# Shaping a minibinder against a glutaredoxin domain

The target is a glutaredoxin domain-containing protein from Chloroflexota, and the binder is an 86-residue minibinder.

Target sequence: MTKNNKNIIYTHPTCGYCDLLKEDLISQNELFEEFDVSIDPSLWSEVEKLSGGDRITPVLVRGDGTVEIGYKGIGCNYG

Starting binder: SKKFMVLGGEKGNLSFVIYEDNVIIYDKDGNPYELSEEDSKKFIENIKKIGKMKKIVEIMDKVQKKYLEENLTPEEVVKFALEELA

A model of the two together, with the target as the first chain:
Amino acid sequence: MTKNNKNIIYTHPTCGYCDLLKEDLISQNELFEEFDVSIDPSLWSEVEKLSGGDRITPVLVRGDGTVEIGYKGIGCNYG
Amino acid sequence: SKKFMVLGGEKGNLSFVIYEDNVIIYDKDGNPYELSEEDSKKFIENIKKIGKMKKIVEIMDKVQKKYLEENLTPEEVVKFALEELA
């Protein structure tokens, strides 16, 4: 069990909530790896698995494995 | 880089694009329809009031279904969406 894995964020460039979340992570000195779903649409299957079936961004997977959908509960939905 | 929200884009035939103070609907062919200042304000305020993405998605799925099944005009879409979000 690893608790120190890097944060992972799934993003879309048309979603301003993704920018807000990244700004918060940067301000807190948290490292993250960004996966832009508009570049690789196959990533939507991962997002859907994490979100319970929705194409929502941002999705943050924290280093301890917890999943956060949206920014403070709100994001974008691509259908 | 300011607040920008998309609902129903790549998957649905209808999408709502929300800017800071206006909302534009794009139909299945990409034709835009800009909501009035009053309707945009209501839309944005009601989204914020709901504050739960799963609920917002459920409402927008209902709007999408009605749009397709009843062949709604943009004006009818706006009216229905605002009623559901209220």
């Amino acid at each position: 069990m690893t608790k120190n894995n890097k944060n992972i964020i799934y993003t879309h460039p048309t979603c301003g909530y993704c920018d807000l979340l990244k700004e918060d992570l940067i301000s807190q000195n948290e490292l993250f790896e960004e996966f832009d779903v508009s570049i690789d649409p196959s990533l939507w299957s991962e997002v859907e698995k994490l979100s319970g079936g929705d194409r929502i961004t941002p999705v943050l997977v924290r280093g301890d494995g917890t999943v956060e959908i949206g920014y403070k509960g709100i994001g974008c939905n691509y259908g | 880089s300011k607040k920008f929200m998309v609902l129903g884009g790549e998957k649905g035939n209808l999408s709502f694009v929300i800017y800071e103070d206006n909302v534009i609907i794009y139909d299945k062919d990409g034709n835009p329809y800009e909501l009035s200042e009053e309707d945009s304000k209501k839309f944005i305020e009601n989204i914020k009031k709901i504050g739960k993405m799963k609920k917002i998605v459920e409402i927008m799925d209902k709007v999408q279904k009605k749009y397709l099944e009843e062949n709604l005009t943009p004006e009818e879409v706006v009216k229905f969406a605002l009623e559901e979000l209220a």

The site consists mostly of loops, including the target's glycine-rich tail around Ile74 and Asn77 and the stretch that runs from Thr14 into a helix at Gly16 and Tyr17. All structures and outcomes here are computed, and none is measured. Each variant is built on, and compared with, the best binder so far, called the working design.

## Variant 1

Q: Binder glutamine 64, in helix 2, has no stable contact with the target. Is glutamine 64 to tryptophan a good or bad idea for binding?

A: A bad idea; predicted binding drops. No reliable bound arrangement emerges, so contacts cannot explain the loss.

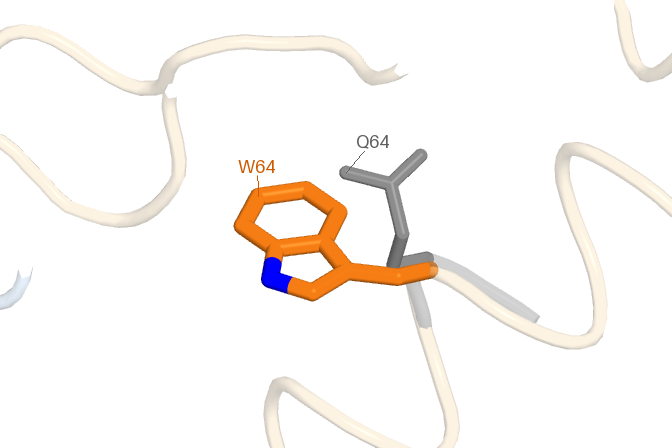
Binder glutamine 64 to tryptophan, with the old side chain gray and the new one orange; target residues, blue in close-ups, are too distant to appear. Each close-up shows one of several predicted models, with close polar atoms joined by dashes; some don't hold up in repeat predictions, and the text doesn't count them.

## Variant 2

Q: Binder Phe4, in strand 1, rests on target Thr14 and shares a backbone hydrogen bond with Gly16. Is phenylalanine 4 to leucine, with glutamine 64 to tryptophan, worth synthesizing for tighter binding?

A: No, it is predicted to bind far worse. The binder cannot be placed with confidence, and leucine's share of the loss is unclear, since the tryptophan alone is already unfavorable.

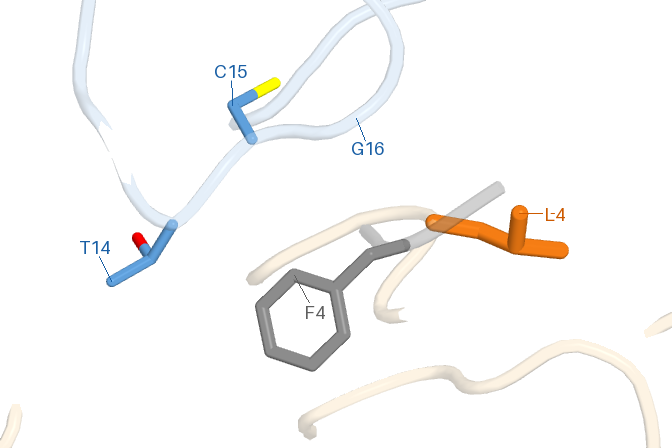
Binder phenylalanine 4 to leucine, beside target Thr14, Cys15 and Gly16.

## Variant 3

Q: Binder Leu7, in strand 1, only grazes target Asn77. Does leucine 7 to lysine affect binding?

A: It seems to: modelled binding weakens sharply, leaving no dependable complex. A charge here may unsettle the strand between binder Val6 and Gly8, which both hydrogen-bond to the backbone of target Asn77.

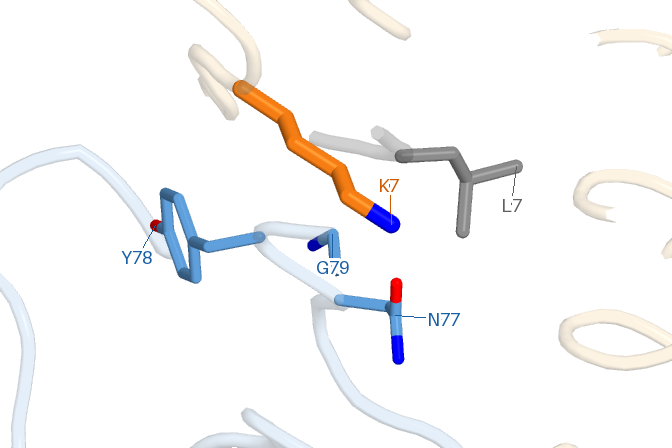
Binder leucine 7 to lysine, near target Asn77, Tyr78 and Gly79.

## Variant 4

Q: Binder Lys11 lies in a loop, without lasting target contact. Is lysine 11 to serine predicted to give the better binder?

A: No, it is predicted to be far worse. The docking becomes uncertain, for reasons the lysine's contacts do not reveal.

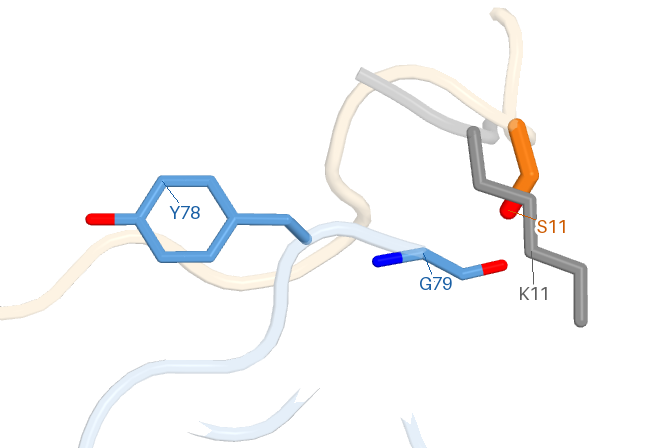
Binder lysine 11 to serine, with target Tyr78 and Gly79.

## Variant 5

Q: Binder Met53, in helix 2, nestles against target Ile56 and Ile74 through Asn77, and its backbone bonds to Gly73. Binder Phe4 meets target Thr14 and Gly16. Does phenylalanine 4 to serine, with methionine 53 to leucine, make a poorer binder?

A: Yes, a much poorer one in the prediction, with no settled placement. Branched leucine may fit less well than flexible methionine, or serine may weaken the strand; the effects cannot be separated.

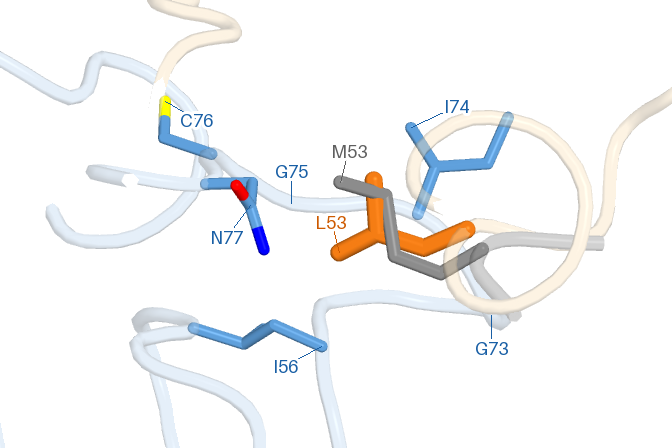
Binder methionine 53 to leucine, among target Ile56 and Gly73 through Asn77.

## Variant 6

Q: Binder Met5, in strand 1, lies against target Tyr17, Ile74, Gly75 and Cys76. Is methionine 5 to tyrosine a good or bad idea?

A: A bad idea; computed binding falls steeply, and no trustworthy complex forms. Methionine fits where the target's helix and tail meet, a space that probably cannot take a rigid ring.

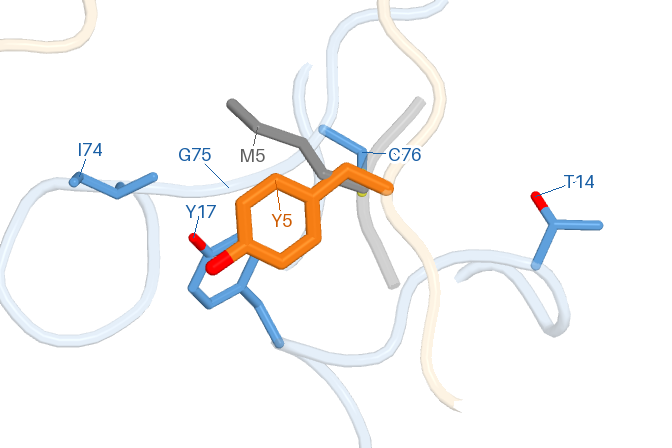
Binder methionine 5 to tyrosine, with target Thr14, Tyr17 and Ile74 through Cys76.

## Variant 7

Q: Neither binder Lys3, in the loop before strand 1, nor Gln64 holds a steady target contact. Is lysine 3 to alanine, with glutamine 64 to tryptophan, worth synthesizing?

A: Yes, likely worth it: predicted binding improves, and both changes enter the working design. Ala3 makes a backbone hydrogen bond with target Gly16, while Trp64 just brushes target Asn77. Because the tryptophan alone does worse, alanine appears to make the difference, perhaps by letting the backbones approach.

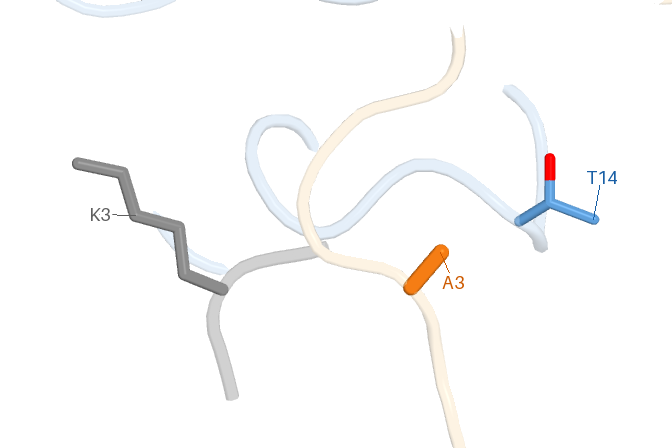
Binder lysine 3 to alanine, near target Thr14.

## Variant 8

Q: Binder Met53 still sits against target Ile56 and Gly73 through Asn77. Does methionine 53 to phenylalanine affect binding?

A: It seems to: expected binding weakens greatly, and the binder's position is unresolved. Both side chains are hydrophobic, so the ring's bulk and stiffness are the likely problem.

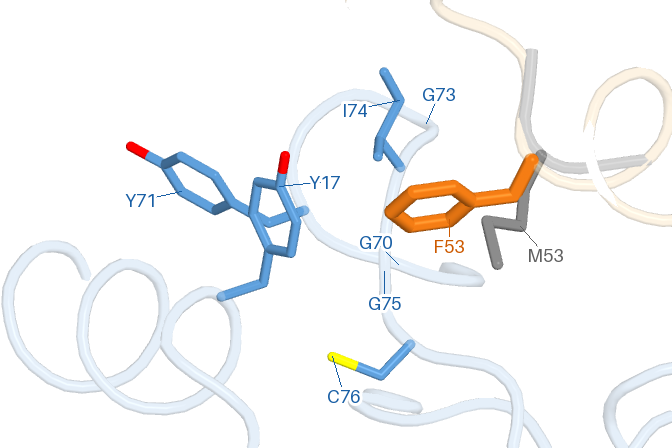
Binder methionine 53 to phenylalanine, with target Tyr17, Tyr71 and Gly73 through Cys76.

## Variant 9

Q: Binder Val57, a helical turn beyond Met53, leans on target Asn77. Is valine 57 to tyrosine predicted to give the better binder?

A: No, it is predicted to be much worse, with no convincing bound structure. Tyrosine may be too large to let helix 2 lie close to the target's tail.

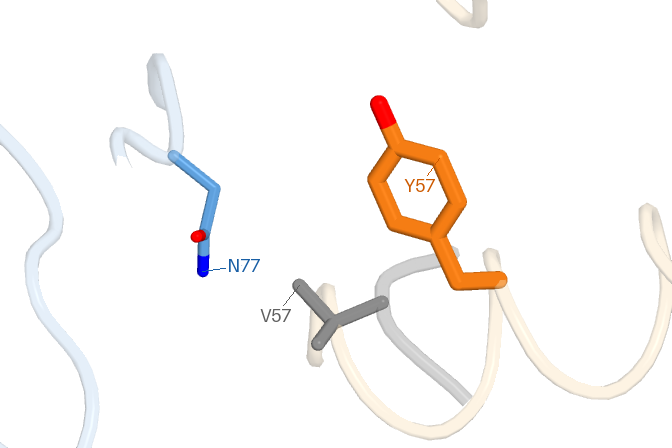
Binder valine 57 to tyrosine, beside target Asn77.

## Variant 10

Q: Binder Ser15, in strand 2, makes no consistent target contact. Does serine 15 to threonine make a poorer binder than the working design?

A: No, it is a better binder by prediction, and the change is kept. Thr15 also stays off the target. Elsewhere, binder Gly8 and Lys54 gain hydrogen bonds to the backbones of target Gly79 and Ser51, respectively, while binder Glu10 loses its hydrogen bond to target Trp44 and its packing against Tyr78. Threonine favors strands, so it may help indirectly by steadying the fold.

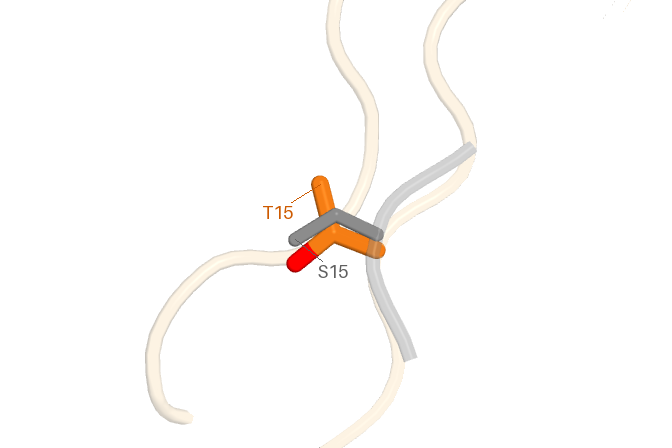
Binder serine 15 to threonine, with no target residue near enough to draw.

## Variant 11

Q: Binder Ala3 now lightly touches target Thr14, Cys15 and Gly16. Is alanine 3 to aspartate a good or bad idea?

A: A bad idea; predicted binding drops heavily, and the complex is no longer well defined. The new negative charge may be repelled by nearby target Asp19.

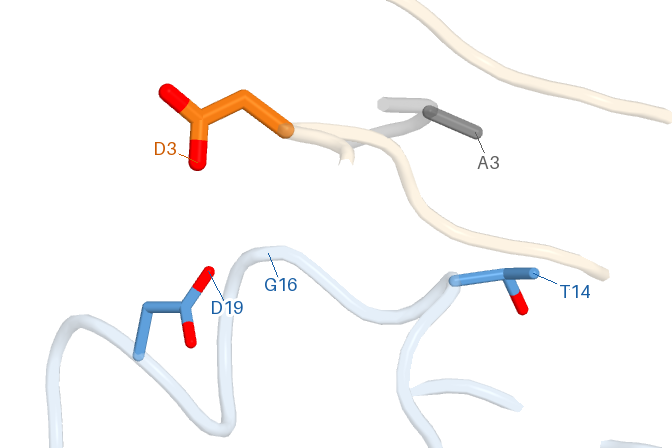
Binder alanine 3 to aspartate, near target Thr14, Gly16 and Asp19.

## Variant 12

Q: Binder Phe4 now presses against target Gly16, Tyr17 and Leu20, keeping its backbone bond to Gly16. Is phenylalanine 4 to leucine worth synthesizing?

A: Yes, very likely: it is predicted to bind far better and joins the working design. Leu4 bonds backbone to backbone with both target Gly16 and Tyr17. Binder Ile47 gains packing against target Ile74, and binder Lys54 reaches the backbone of target Gly52 and rests on Asp54. The smaller side chain may let the binder seat more closely. The same change fares badly in variant 2, which lacks Ala3 and Thr15, so its benefit appears to depend on one or both.

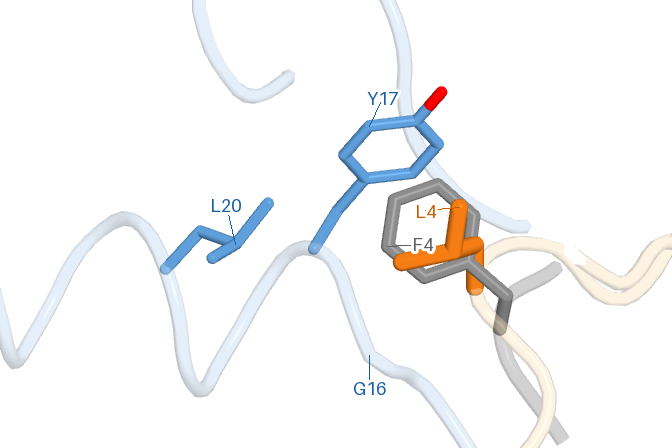
Binder phenylalanine 4 to leucine, beside target Gly16, Tyr17 and Leu20.

## Variant 13

Q: Binder Lys48, in helix 1, skims target Ile74. Does lysine 48 to arginine affect binding?

A: It doesn't appear to; predicted binding is about the same, and lysine stays. Arginine makes the same glancing contact and keeps the charge, which probably explains the similarity.

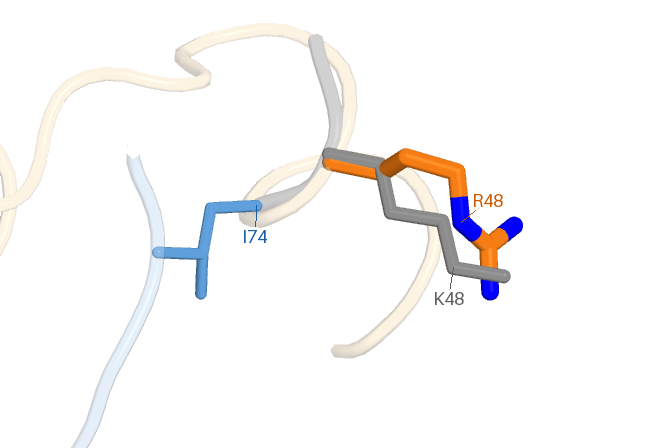
Binder lysine 48 to arginine, near target Ile74.

## Variant 14

Q: Binder Lys52, in a loop, just reaches target Gly73, and binder Val57 now contacts target Ile56 and Asn77. Is lysine 52 to aspartate, with valine 57 to tyrosine, predicted to give the better binder?

A: No, it is predicted to be far worse and has no reliable docking. Tyrosine could account for this, given variant 9, so the effect of the charge reversal is unknown.

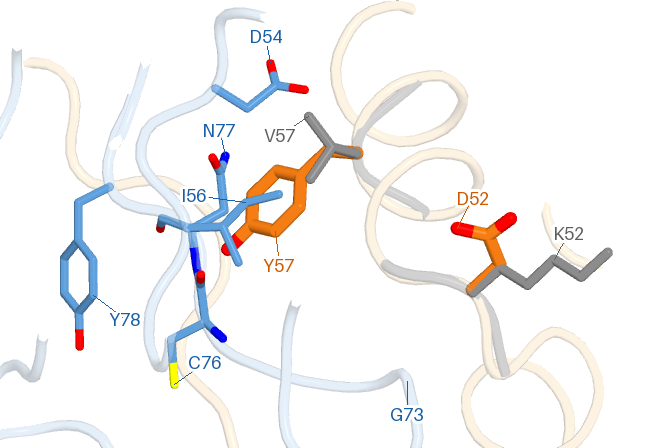
Binder valine 57 to tyrosine and lysine 52 to aspartate, with target residues including Asp54, Ile56, Gly73 and Asn77.

## Variant 15

Q: Binder Val57 lies against target Ile56 and Asn77, while binder Thr73, in a loop, has no regular target contact. Does valine 57 to arginine, with threonine 73 to serine, make a poorer binder?

A: Yes, a far poorer one as modelled. Arg57 forms a salt bridge with target Asp54 and still meets Asn77, but leaves Ile56. Binder Met53 loses its packing against target Cys76 and Asn77, as does binder Ile47 against target Ile74. The salt bridge probably cannot repay the lost packing, though a role for the serine is not excluded.

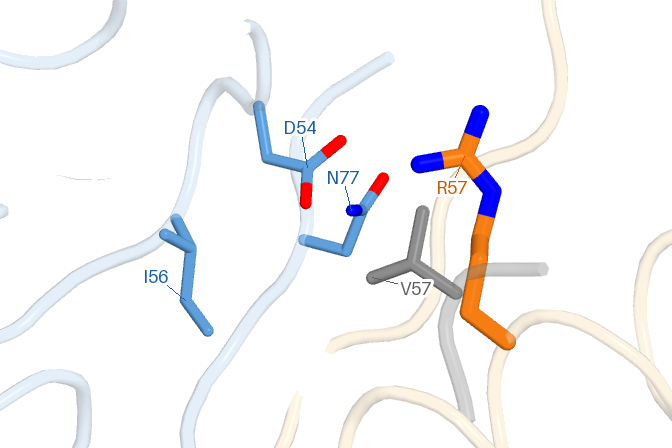
Binder valine 57 to arginine, with target Asp54, Ile56 and Asn77.

## Variant 16

Q: Binder Lys2, in the opening loop, hydrogen-bonds to the backbone of target Pro13, lies along Thr14 and Cys15, and forms a salt bridge with Asp19. Is lysine 2 to aspartate a good or bad idea?

A: A bad idea; expected binding falls sharply, with no clear bound arrangement. Aspartate lacks lysine's reach and likely turns attraction to target Asp19 into repulsion.

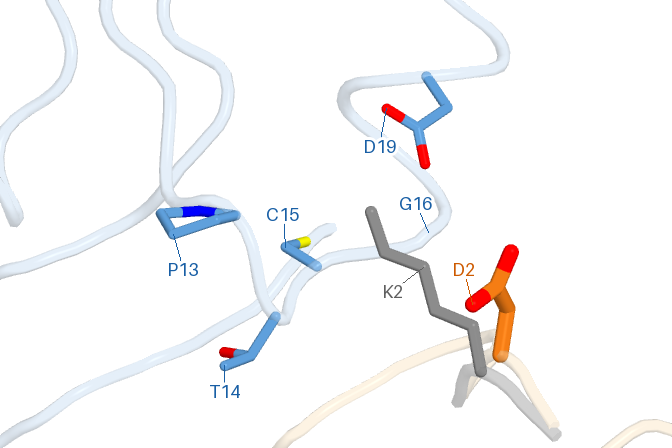
Binder lysine 2 to aspartate, beside target Pro13 through Gly16 and Asp19.

## What the predictions favor

The best design is variant 12, predicted to bind far better than the start and with a confidently modelled interface. It carries lysine 3 to alanine, phenylalanine 4 to leucine, serine 15 to threonine and glutamine 64 to tryptophan.

Final binder: SKALMVLGGEKGNLTFVIYEDNVIIYDKDGNPYELSEEDSKKFIENIKKIGKMKKIVEIMDKVWKKYLEENLTPEEVVKFALEELA

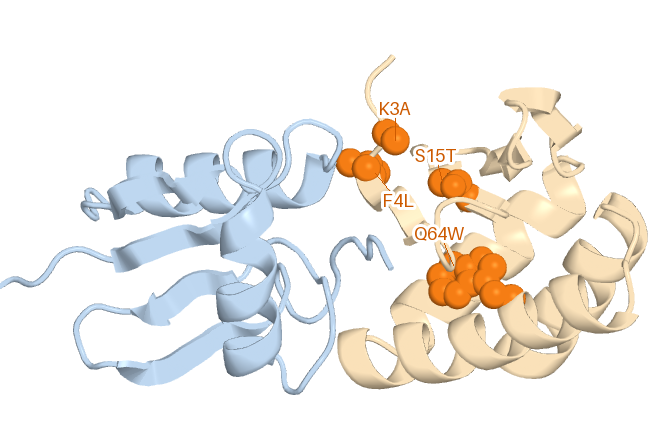
The final complex, with the target pale blue, the binder pale orange and side chains that differ from the start as orange spheres.

The predictions favor a binder that pairs its backbone with the target's: Ala3 and Leu4 at target Gly16 and Tyr17, and Val6 and Gly8 at target Asn77 and Gly79. A small, neutral residue suits binder position 3, and leucine suits position 4 once Ala3 and Thr15 are present.

Close packing comes from flexible methionines at binder positions 5 and 53, compact Val57 and hydrophobic Ile47, which together cover target Tyr17, Ile56 and Ile74 through Asn77. Long, positive side chains complete the interface, with binder Lys2 meeting target Asp19 and binder Lys54 meeting target Asp54.

In the binder, the predictions argue against aromatic rings at positions 5, 53 and 57, aspartate at 2 or 3, lysine at 7 and serine at 11. They also suggest caution about any salt bridge that comes at the cost of close packing.